# Reshaping a minibinder for a Petrotoga NlpC/P60 protein

The target is an NlpC/P60 domain-containing protein from Petrotoga.

Target sequence: MAGGGSDYNRDCSRFIMDIFKCFGVYLPRDSKYQEIMTPAERTSFPQQTEERKIILDGLKTGDILFMKGHVMMYLGKFGNEYYVIHQGAGFKQKKPNGDLENFDIHGTFIMPLSVYTLNSSTTYLDSLSSAVKITQGLKI

Starting binder: MKRDFAERKRRNYLSFRADSEDVERQIYKLAYKMKRRFKNKGLDPEEALEAFLAELEKMFPEVMRAISRFRR

Computed backbone of the complex, before any changes:
């Protein structure tokens, strides 16, 4: 969200950093560096949506999801949807007529990954680059 | 007043309860609670993190059920 008051990329990574800092896990400030430098198992997302879901099925609450310029915390699966909590600008949701409806949040919220990013016609699910499994390999 | 949920209905569906504190503050409060609980007992931070994640895991389906009740 260029042109906004705050840098949403920086706000999303600050949210993650601040949570883990409470527990002695010191993540970098920038989401790019959180993705490549976090000392835990990292899995890249494959191109096919159904293969992405297989990876999501292997995650636990608290694992970290990345996309270009953005980071989110995985919460779990509910009603065949995969949910995250993150600081972000919002999302778009497809209406029955096929049009996308904007939901401008500008804060921290829970959402399914099946909704669309505000500035594209791609879902968050299909935008994911990698998962970092903090819950499986992080020892403090 | 019961907060008007017409406009906030979508926020409630995709966030914690709209008539409650900001969801970010709720997450930080939980994290601080777990940190303090284990620090006061002299336990290591890994145990506190595990407790935080376990509580969050338990809260998630409860939050989703609450959000579902506000949908028509």
């Amino acid at each position: 969200m260029a042109g906004g008051g705050s840098d949403y990329n920086r706000d999303c990574s600050r949210f993650i950093m601040d949570i883990f800092k409470c527990f002695g896990v010191y993540l970098p400030r920038d989401s790019k560096y959180q993705e490549i430098m976090t000392p835990a198992e990292r899995t890249s997302f494959p191109q096919q949506t159904e293969e992405r879901k297989i990876i999501l099925d292997g995650l636990k609450t608290g694992d970290i999801l990345f996309m270009k310029g953005h980071v989110m915390m995985y919460l779990g699966k509910f009603g065949n949807e995969y949910y995250v909590i993150h600081q972000g600008a919002g999302f778009k949701q497809k209406k029955p007529n096929g049009d996308l409806e904007n939901f401008d949040i500008h804060g921290t919220f829970i959402m399914p990954l099946s909704v669309y990013t505000l500035n594209s016609s791609t879902t968050y699910l299909d935008s994911l680059s990698s998962a970092v499994k903090i819950t499986q390999g992080l020892k403090i | 007043m019961k907060r008007d949920f017409a406009e906030r209905k979508r926020r409630n569906y995709l966030s914690f309860r709209a008539d409650s504190e900001d969801v970010e503050r709720q997450i930080y409060k939980l994290a601080y609670k777990m940190k303090r609980r284990f620090k006061n007992k002299g336990l290591d931070p890994e145990e506190a993190l595990e407790a935080f994640l376990a509580e969050l895991e338990k809260m998630f389906p409860e939050v989703m059920r609450a959000i579902s009740r506000f949908r028509r």

All structures and effects on binding described here come from computer prediction, not from laboratory measurement.

## 1. A31W

Problem: What happens when A31W puts tryptophan in the binder's second helix?

Solution: The mutant is far less likely to bind, by the model. A31 sits against target C22 and F23, and with tryptophan no reliable pose emerges. The space probably cannot hold so large a ring. The starting design remains the template.

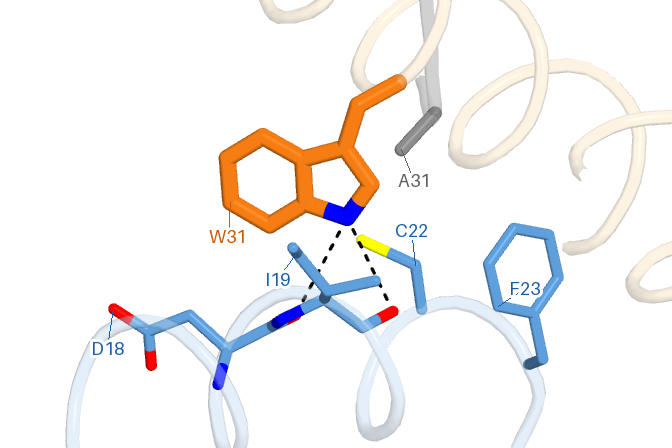
A31W beside target D18, I19, C22 and F23, with the old side chain gray, the new one orange and target residues blue. In every panel, a dashed line is a polar contact in that particular model; some don't hold up in repeat predictions, and the text doesn't count them.

## 2. F52M/F60L/M64I

Problem: How does the third helix respond to F52M/F60L/M64I?

Solution: The modelled interface deteriorates sharply, and the template stays. Binder position 52 keeps target F23 but loses I19. Position 60 retains L75 and F78 while giving up G76, K77 and Y83, and position 64 also loses Y83. The binder shifts. Thinner hydrophobic coverage may be responsible, though no single substitution can be blamed.

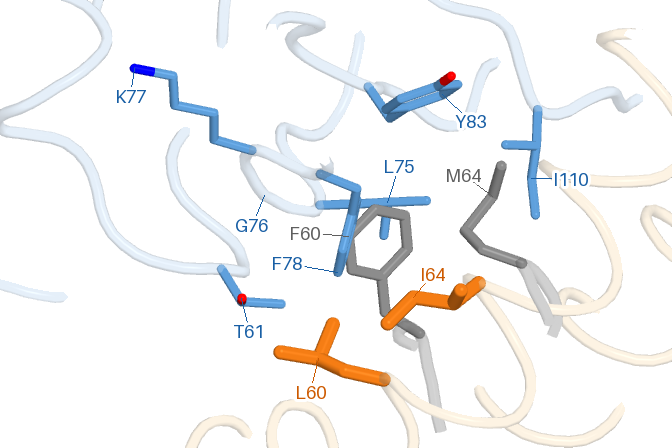
F60L and M64I near target L75, G76, K77, F78 and Y83.

## 3. R11M/E57Q/S68M

Problem: Does replacing polar and charged residues through R11M/E57Q/S68M matter?

Solution: Predicted affinity is about the same, so the template is kept. Binder M11, like the arginine, has no stable contact. Q57 adds target K60 to T61, and M68 reaches F78 and Y83. However, the pose moves and contacts with target I19, F20 and L75 are lost, perhaps cancelling the gains.

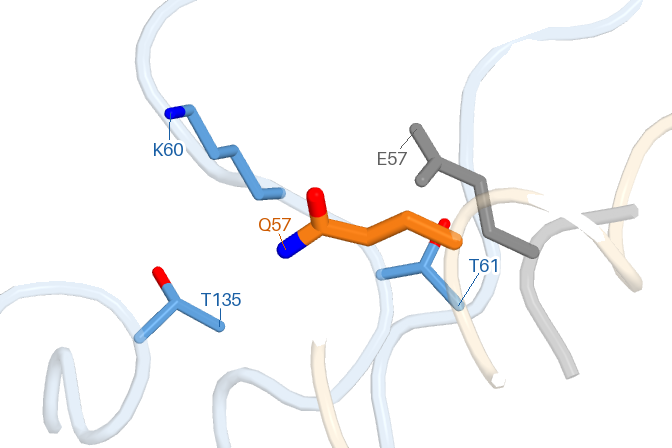
E57Q with target K60, T61 and T135.

## 4. R11Y

Problem: What does R11Y do in the loop after the first helix?

Solution: The modelled interface is no better or worse. Neither side chain engages the target consistently, which may explain the indifference, although binder R17 picks up target I105. The substitution is dropped.

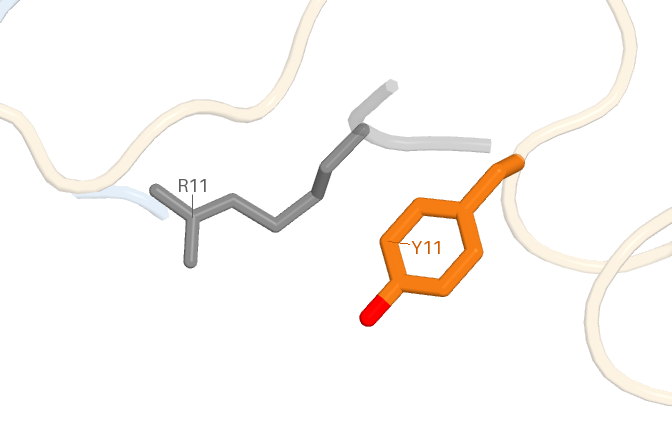
R11Y, with the old binder laid onto the new pose and no target residue close enough to draw.

## 5. F52M

Problem: What is the effect of F52M by itself?

Solution: Expected affinity hardly changes, and the template stands. Methionine again holds target F23 and loses I19, while the shifted binder gains hydrogen bonds from S20 to the target's I110 backbone and from E24 to its Q87. The deterioration in mutant 2 therefore seems to need the other substitutions, alone or combined with this one.

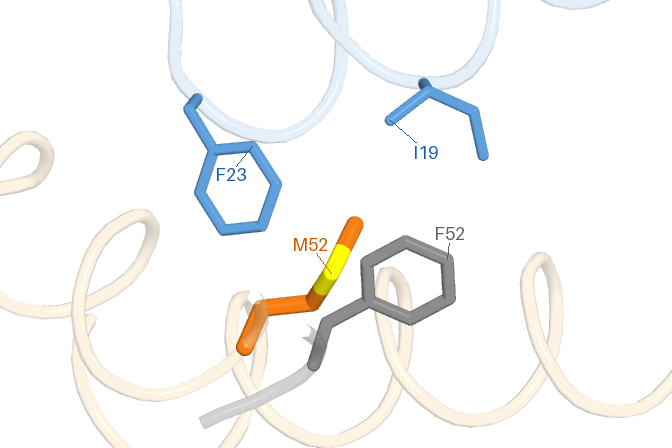
F52M next to target I19 and F23.

## 6. M34Q

Problem: How does the second helix take the polar substitution M34Q?

Solution: The mutant is about as likely to bind, by the model. M34 rests on target F23, which glutamine only grazes. As the pose adjusts, binder Y13 gains target F103, and binder F60 loses K77 and F78. The methionine contact looks dispensable, but the template is unchanged.

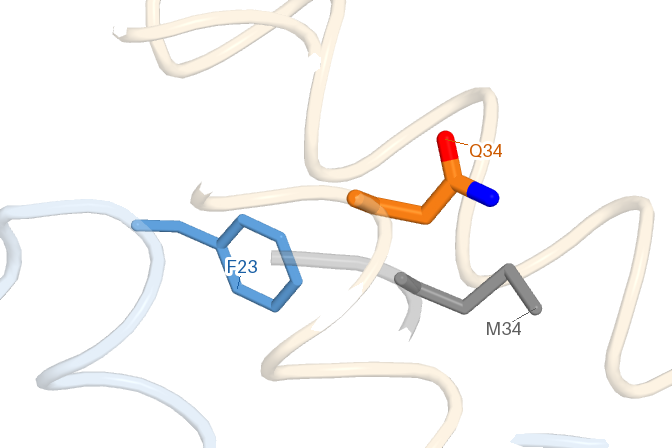
M34Q beside target F23.

## 7. V23E

Problem: What follows when V23E introduces a charge into the second helix?

Solution: This is expected to reduce affinity, so valine stays. Binder V23 touches target I85, while glutamate also reaches T108, F109 and I110. The wider reach probably comes at the cost of pressing a carboxylate into mostly nonpolar surroundings with no opposite charge.

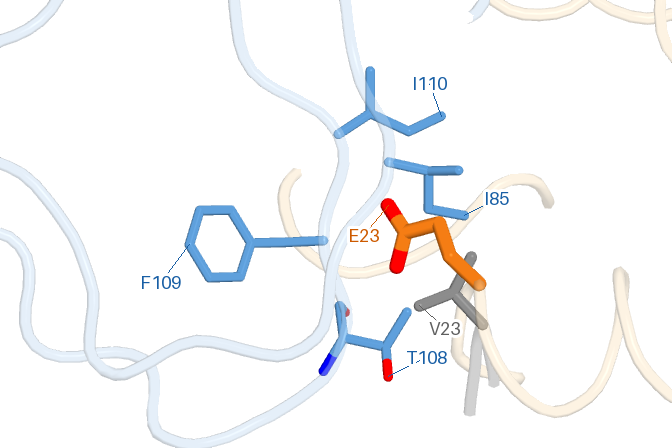
V23E among target I85, T108, F109 and I110.

## 8. L56S

Problem: How does L56S, midway along the third helix, affect the design?

Solution: The mutant is expected to be a much weaker binder and is discarded. L56 lies against target T61 and L75, whereas serine merely brushes T61. The pose shifts, separating binder F60 from target Y83 and binder R65 from F78. Leucine's nonpolar bulk likely helps seat this helix.

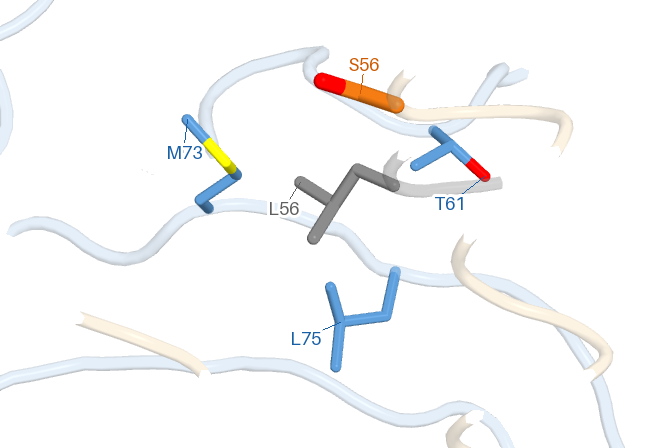
L56S facing target T61, M73 and L75.

## 9. Y28F

Problem: What comes of removing a hydroxyl from the second helix with Y28F?

Solution: The modelled interface improves, and this mutant becomes the template. Phenylalanine keeps tyrosine's contacts with target F15, D18 and I19 and adds C22. Elsewhere, binder Y13 gains target F91, and binder L53 gains T135. The hydroxyl had no predicted hydrogen bond to the target, so a plain ring may suit this largely hydrophobic patch better.

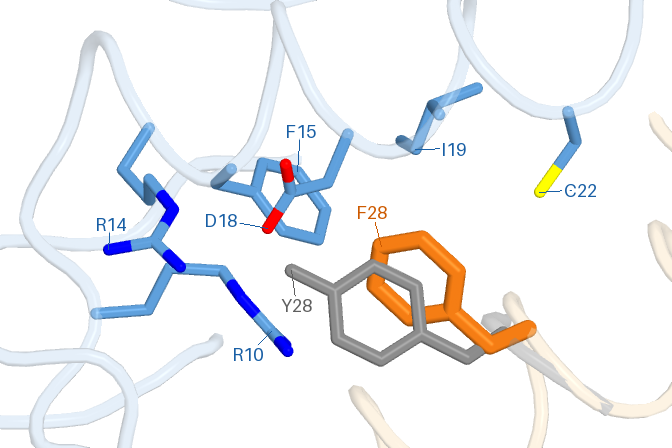
Y28F with target F15, D18, I19 and C22.

## 10. F5Y/Y13K/F60M

Problem: Where does changing aromatic residues with F5Y/Y13K/F60M lead?

Solution: Predicted binding stays level, and the Y28F template remains. Binder position 5 has no lasting contact either way. K13 gives up tyrosine's contacts with target F91, P112 and V115 and its hydrogen bond to Q93. M60 keeps only target L75 and F78, and the shifted binder brings I67 against target I110. The contacts do not explain why such losses cost so little.

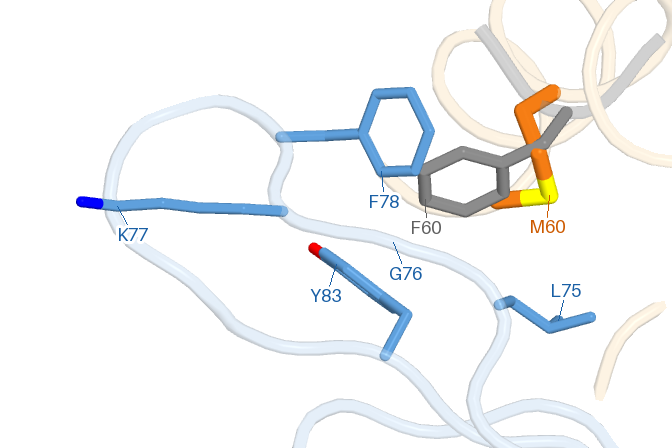
F60M near target L75, G76, K77, F78 and Y83.

## 11. K35V/P45F/E57H

Problem: What does K35V/P45F/E57H do across the second and third helices?

Solution: Little change in affinity is expected, so none is adopted. Binder V35 settles against target F23, which lysine only skimmed. F45 extends proline's contact with F23 to G24, and H57 adds a hydrogen bond to target T61. Binder Y13 loses target F91, however, and the additions bring no net predicted benefit.

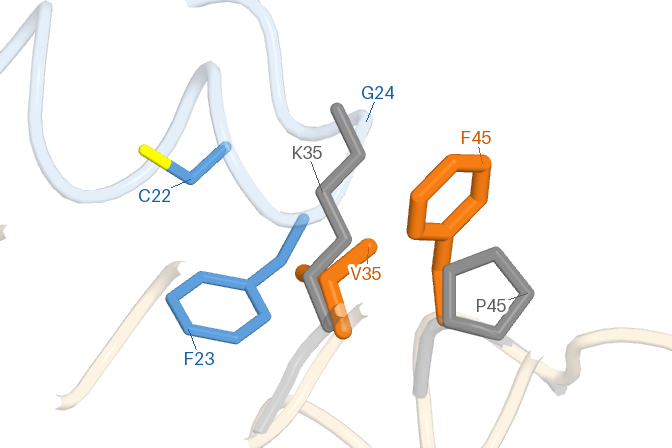
P45F and K35V around target C22, F23 and G24.

## 12. L14R

Problem: How does the binder's loop respond to L14R?

Solution: The mutant is less likely to bind, by the model, and leucine is retained. L14 leans on target F91, but arginine finds no regular partner. The pose moves and binder F28 loses target C22. The leucine may provide a hydrophobic anchor that a charged side chain cannot.

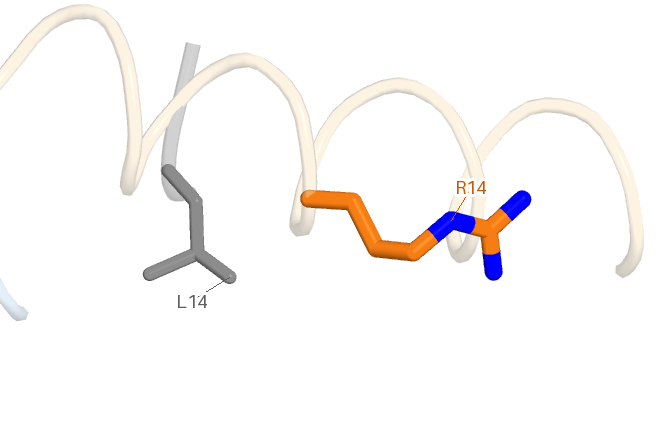
L14R, with the old binder overlaid on the new pose and no target residue near enough to show.

## 13. R17M/P45L

Problem: What results from the hydrophobic pair R17M/P45L?

Solution: The modelled interface holds about even, leaving the template in place. Binder R17 lightly touches target I105 and F109, and methionine is similarly loose near F109 and I110. L45 meets target F23 as proline did. Both positions appear tolerant, although binder Y13 and E24 lose target F91 and F15, respectively.

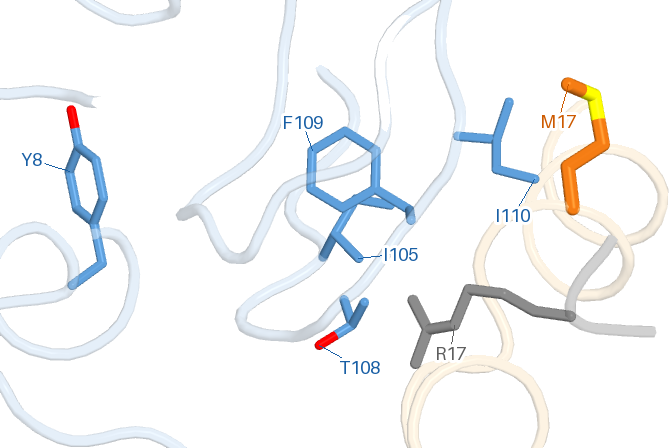
R17M near target I105, T108, F109 and I110.

## 14. K9R/A31G/A48I

Problem: How does K9R/A31G/A48I, with a substitution in each helix, fare?

Solution: It is expected to reduce affinity greatly and is set aside. No dependable pose is predicted. Binder K9 had no persistent contact, but A31 met target C22 and F23, and A48 also met F23. Glycine may loosen the helix and isoleucine may crowd F23, though their effects cannot be separated.

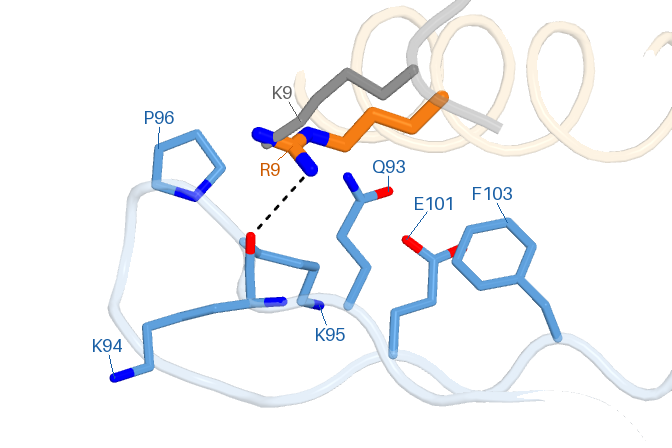
K9R near target Q93, K94, K95, P96, E101 and F103.

## 15. E47D/P61I

Problem: What do E47D/P61I change in the third helix?

Solution: The mutant is expected to be a stronger binder and becomes the template, still carrying Y28F. Binder position 47 remains free of steady contacts, and position 61 still just grazes target F78. Binder R17 gains a hydrogen bond to the target's I105 backbone. Removing a proline might steady the helix, but the local contacts do not explain the gain, and neither substitution is tested alone.

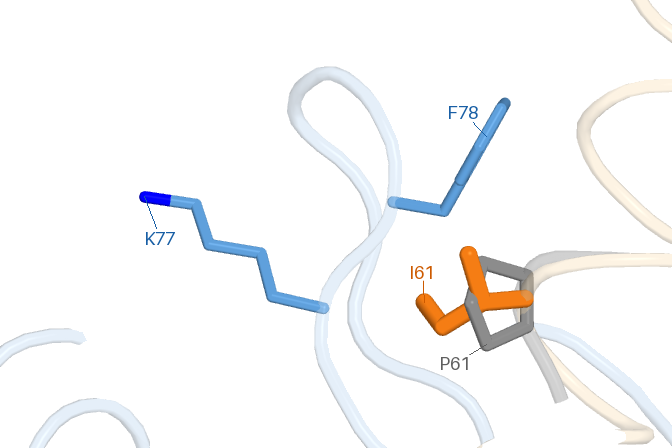
P61I beside target K77 and F78.

## 16. A48P/L56H

Problem: What is the effect of A48P/L56H on the same helix?

Solution: The modelled interface deteriorates severely, with no trustworthy pose, so the template is kept. Binder A48 had contacted target F23, and L56 had contacted T61 and L75. Proline can disrupt a helix, and histidine is a polar replacement for leucine. Either or both could be responsible.

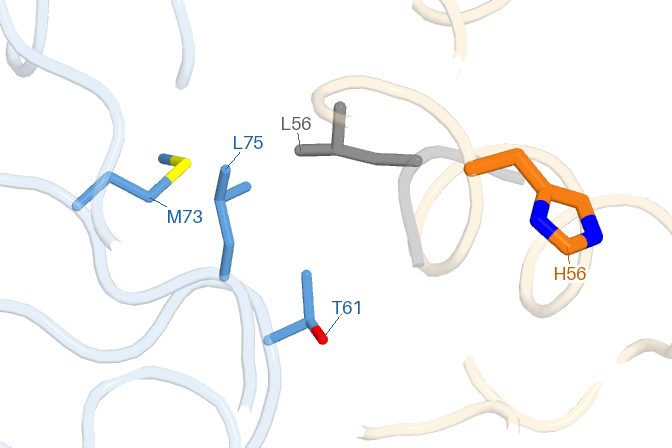
L56H laid onto the earlier design's pose, with target T61, M73 and L75.

## 17. A18I/E46I/E57K

Problem: How does the binder fare with A18I/E46I/E57K?

Solution: The combination is expected to enhance affinity and is carried forward. Binder position 18 still has no steady contact, and K57 touches target T61 as glutamate did. I46 lightly meets target F23, V25, L138 and I140, where glutamate had no regular partner. Binder L49 and E50 gain target I140 and binder I27 gains F15, while R17 loses I105 and L53 loses T135. Broader hydrophobic coverage may help, but the credit belongs to the group.

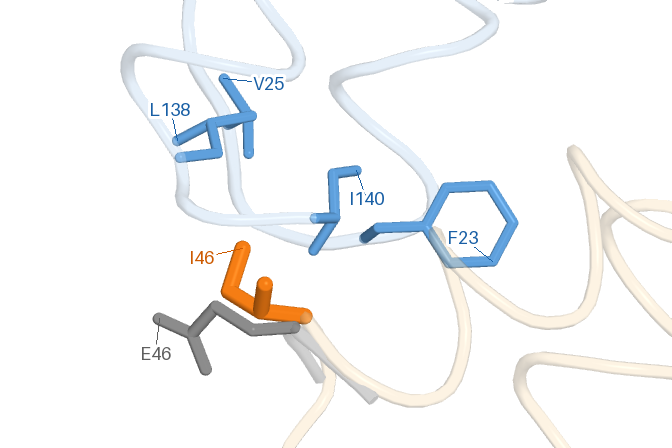
E46I near target F23, V25, L138 and I140.

## What the target wants

The best design carries A18I/Y28F/E46I/E47D/E57K/P61I. It has a confidently predicted interface and is expected to be a much stronger binder than the start.

Final binder: MKRDFAERKRRNYLSFRIDSEDVERQIFKLAYKMKRRFKNKGLDPIDALEAFLAELKKMFIEVMRAISRFRR

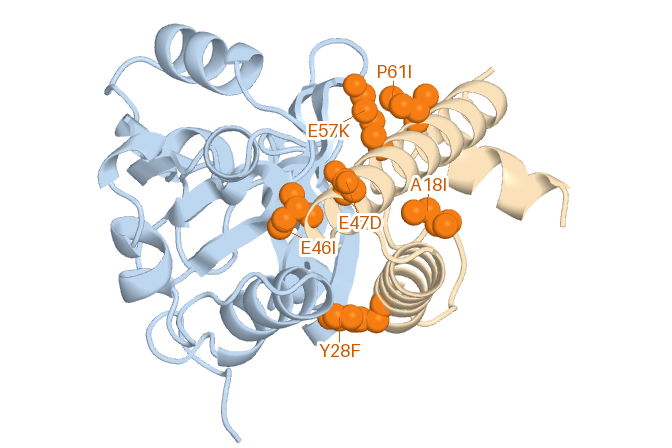
The final complex, with the target pale blue, the binder pale orange and side chains that differ from the start as orange spheres.

The predictions favor a mostly hydrophobic face built from the binder's second and third helices. Binder I27, F28, A31, A48, L49 and F52 cover the target's helical patch of F15, I19, C22 and F23. Phenylalanine is preferred to tyrosine at 28, and the small alanines at 31 and 48 are best kept, since every mutant altering either loses its pose.

Against the target's strands, the model favors nonpolar V23 near T108 and leucine at 56 against L75. Binder F60 and M64 extend the interface to target Y83 and F78, although methionine is tolerated at 52 and, in one combination, at 60. In the loop, leucine is preferred at 14. Binder positions 11, 34, 45 and 57 accept more variety, and the isoleucines at 46 and 61 are supported only as parts of combinations.

The predictions argue against great bulk at 31, glutamate at 23, arginine at 14 and polar residues at 56. Extra contacts alone do not ensure stronger predicted binding: each side chain also has to suit its surroundings in size and polarity.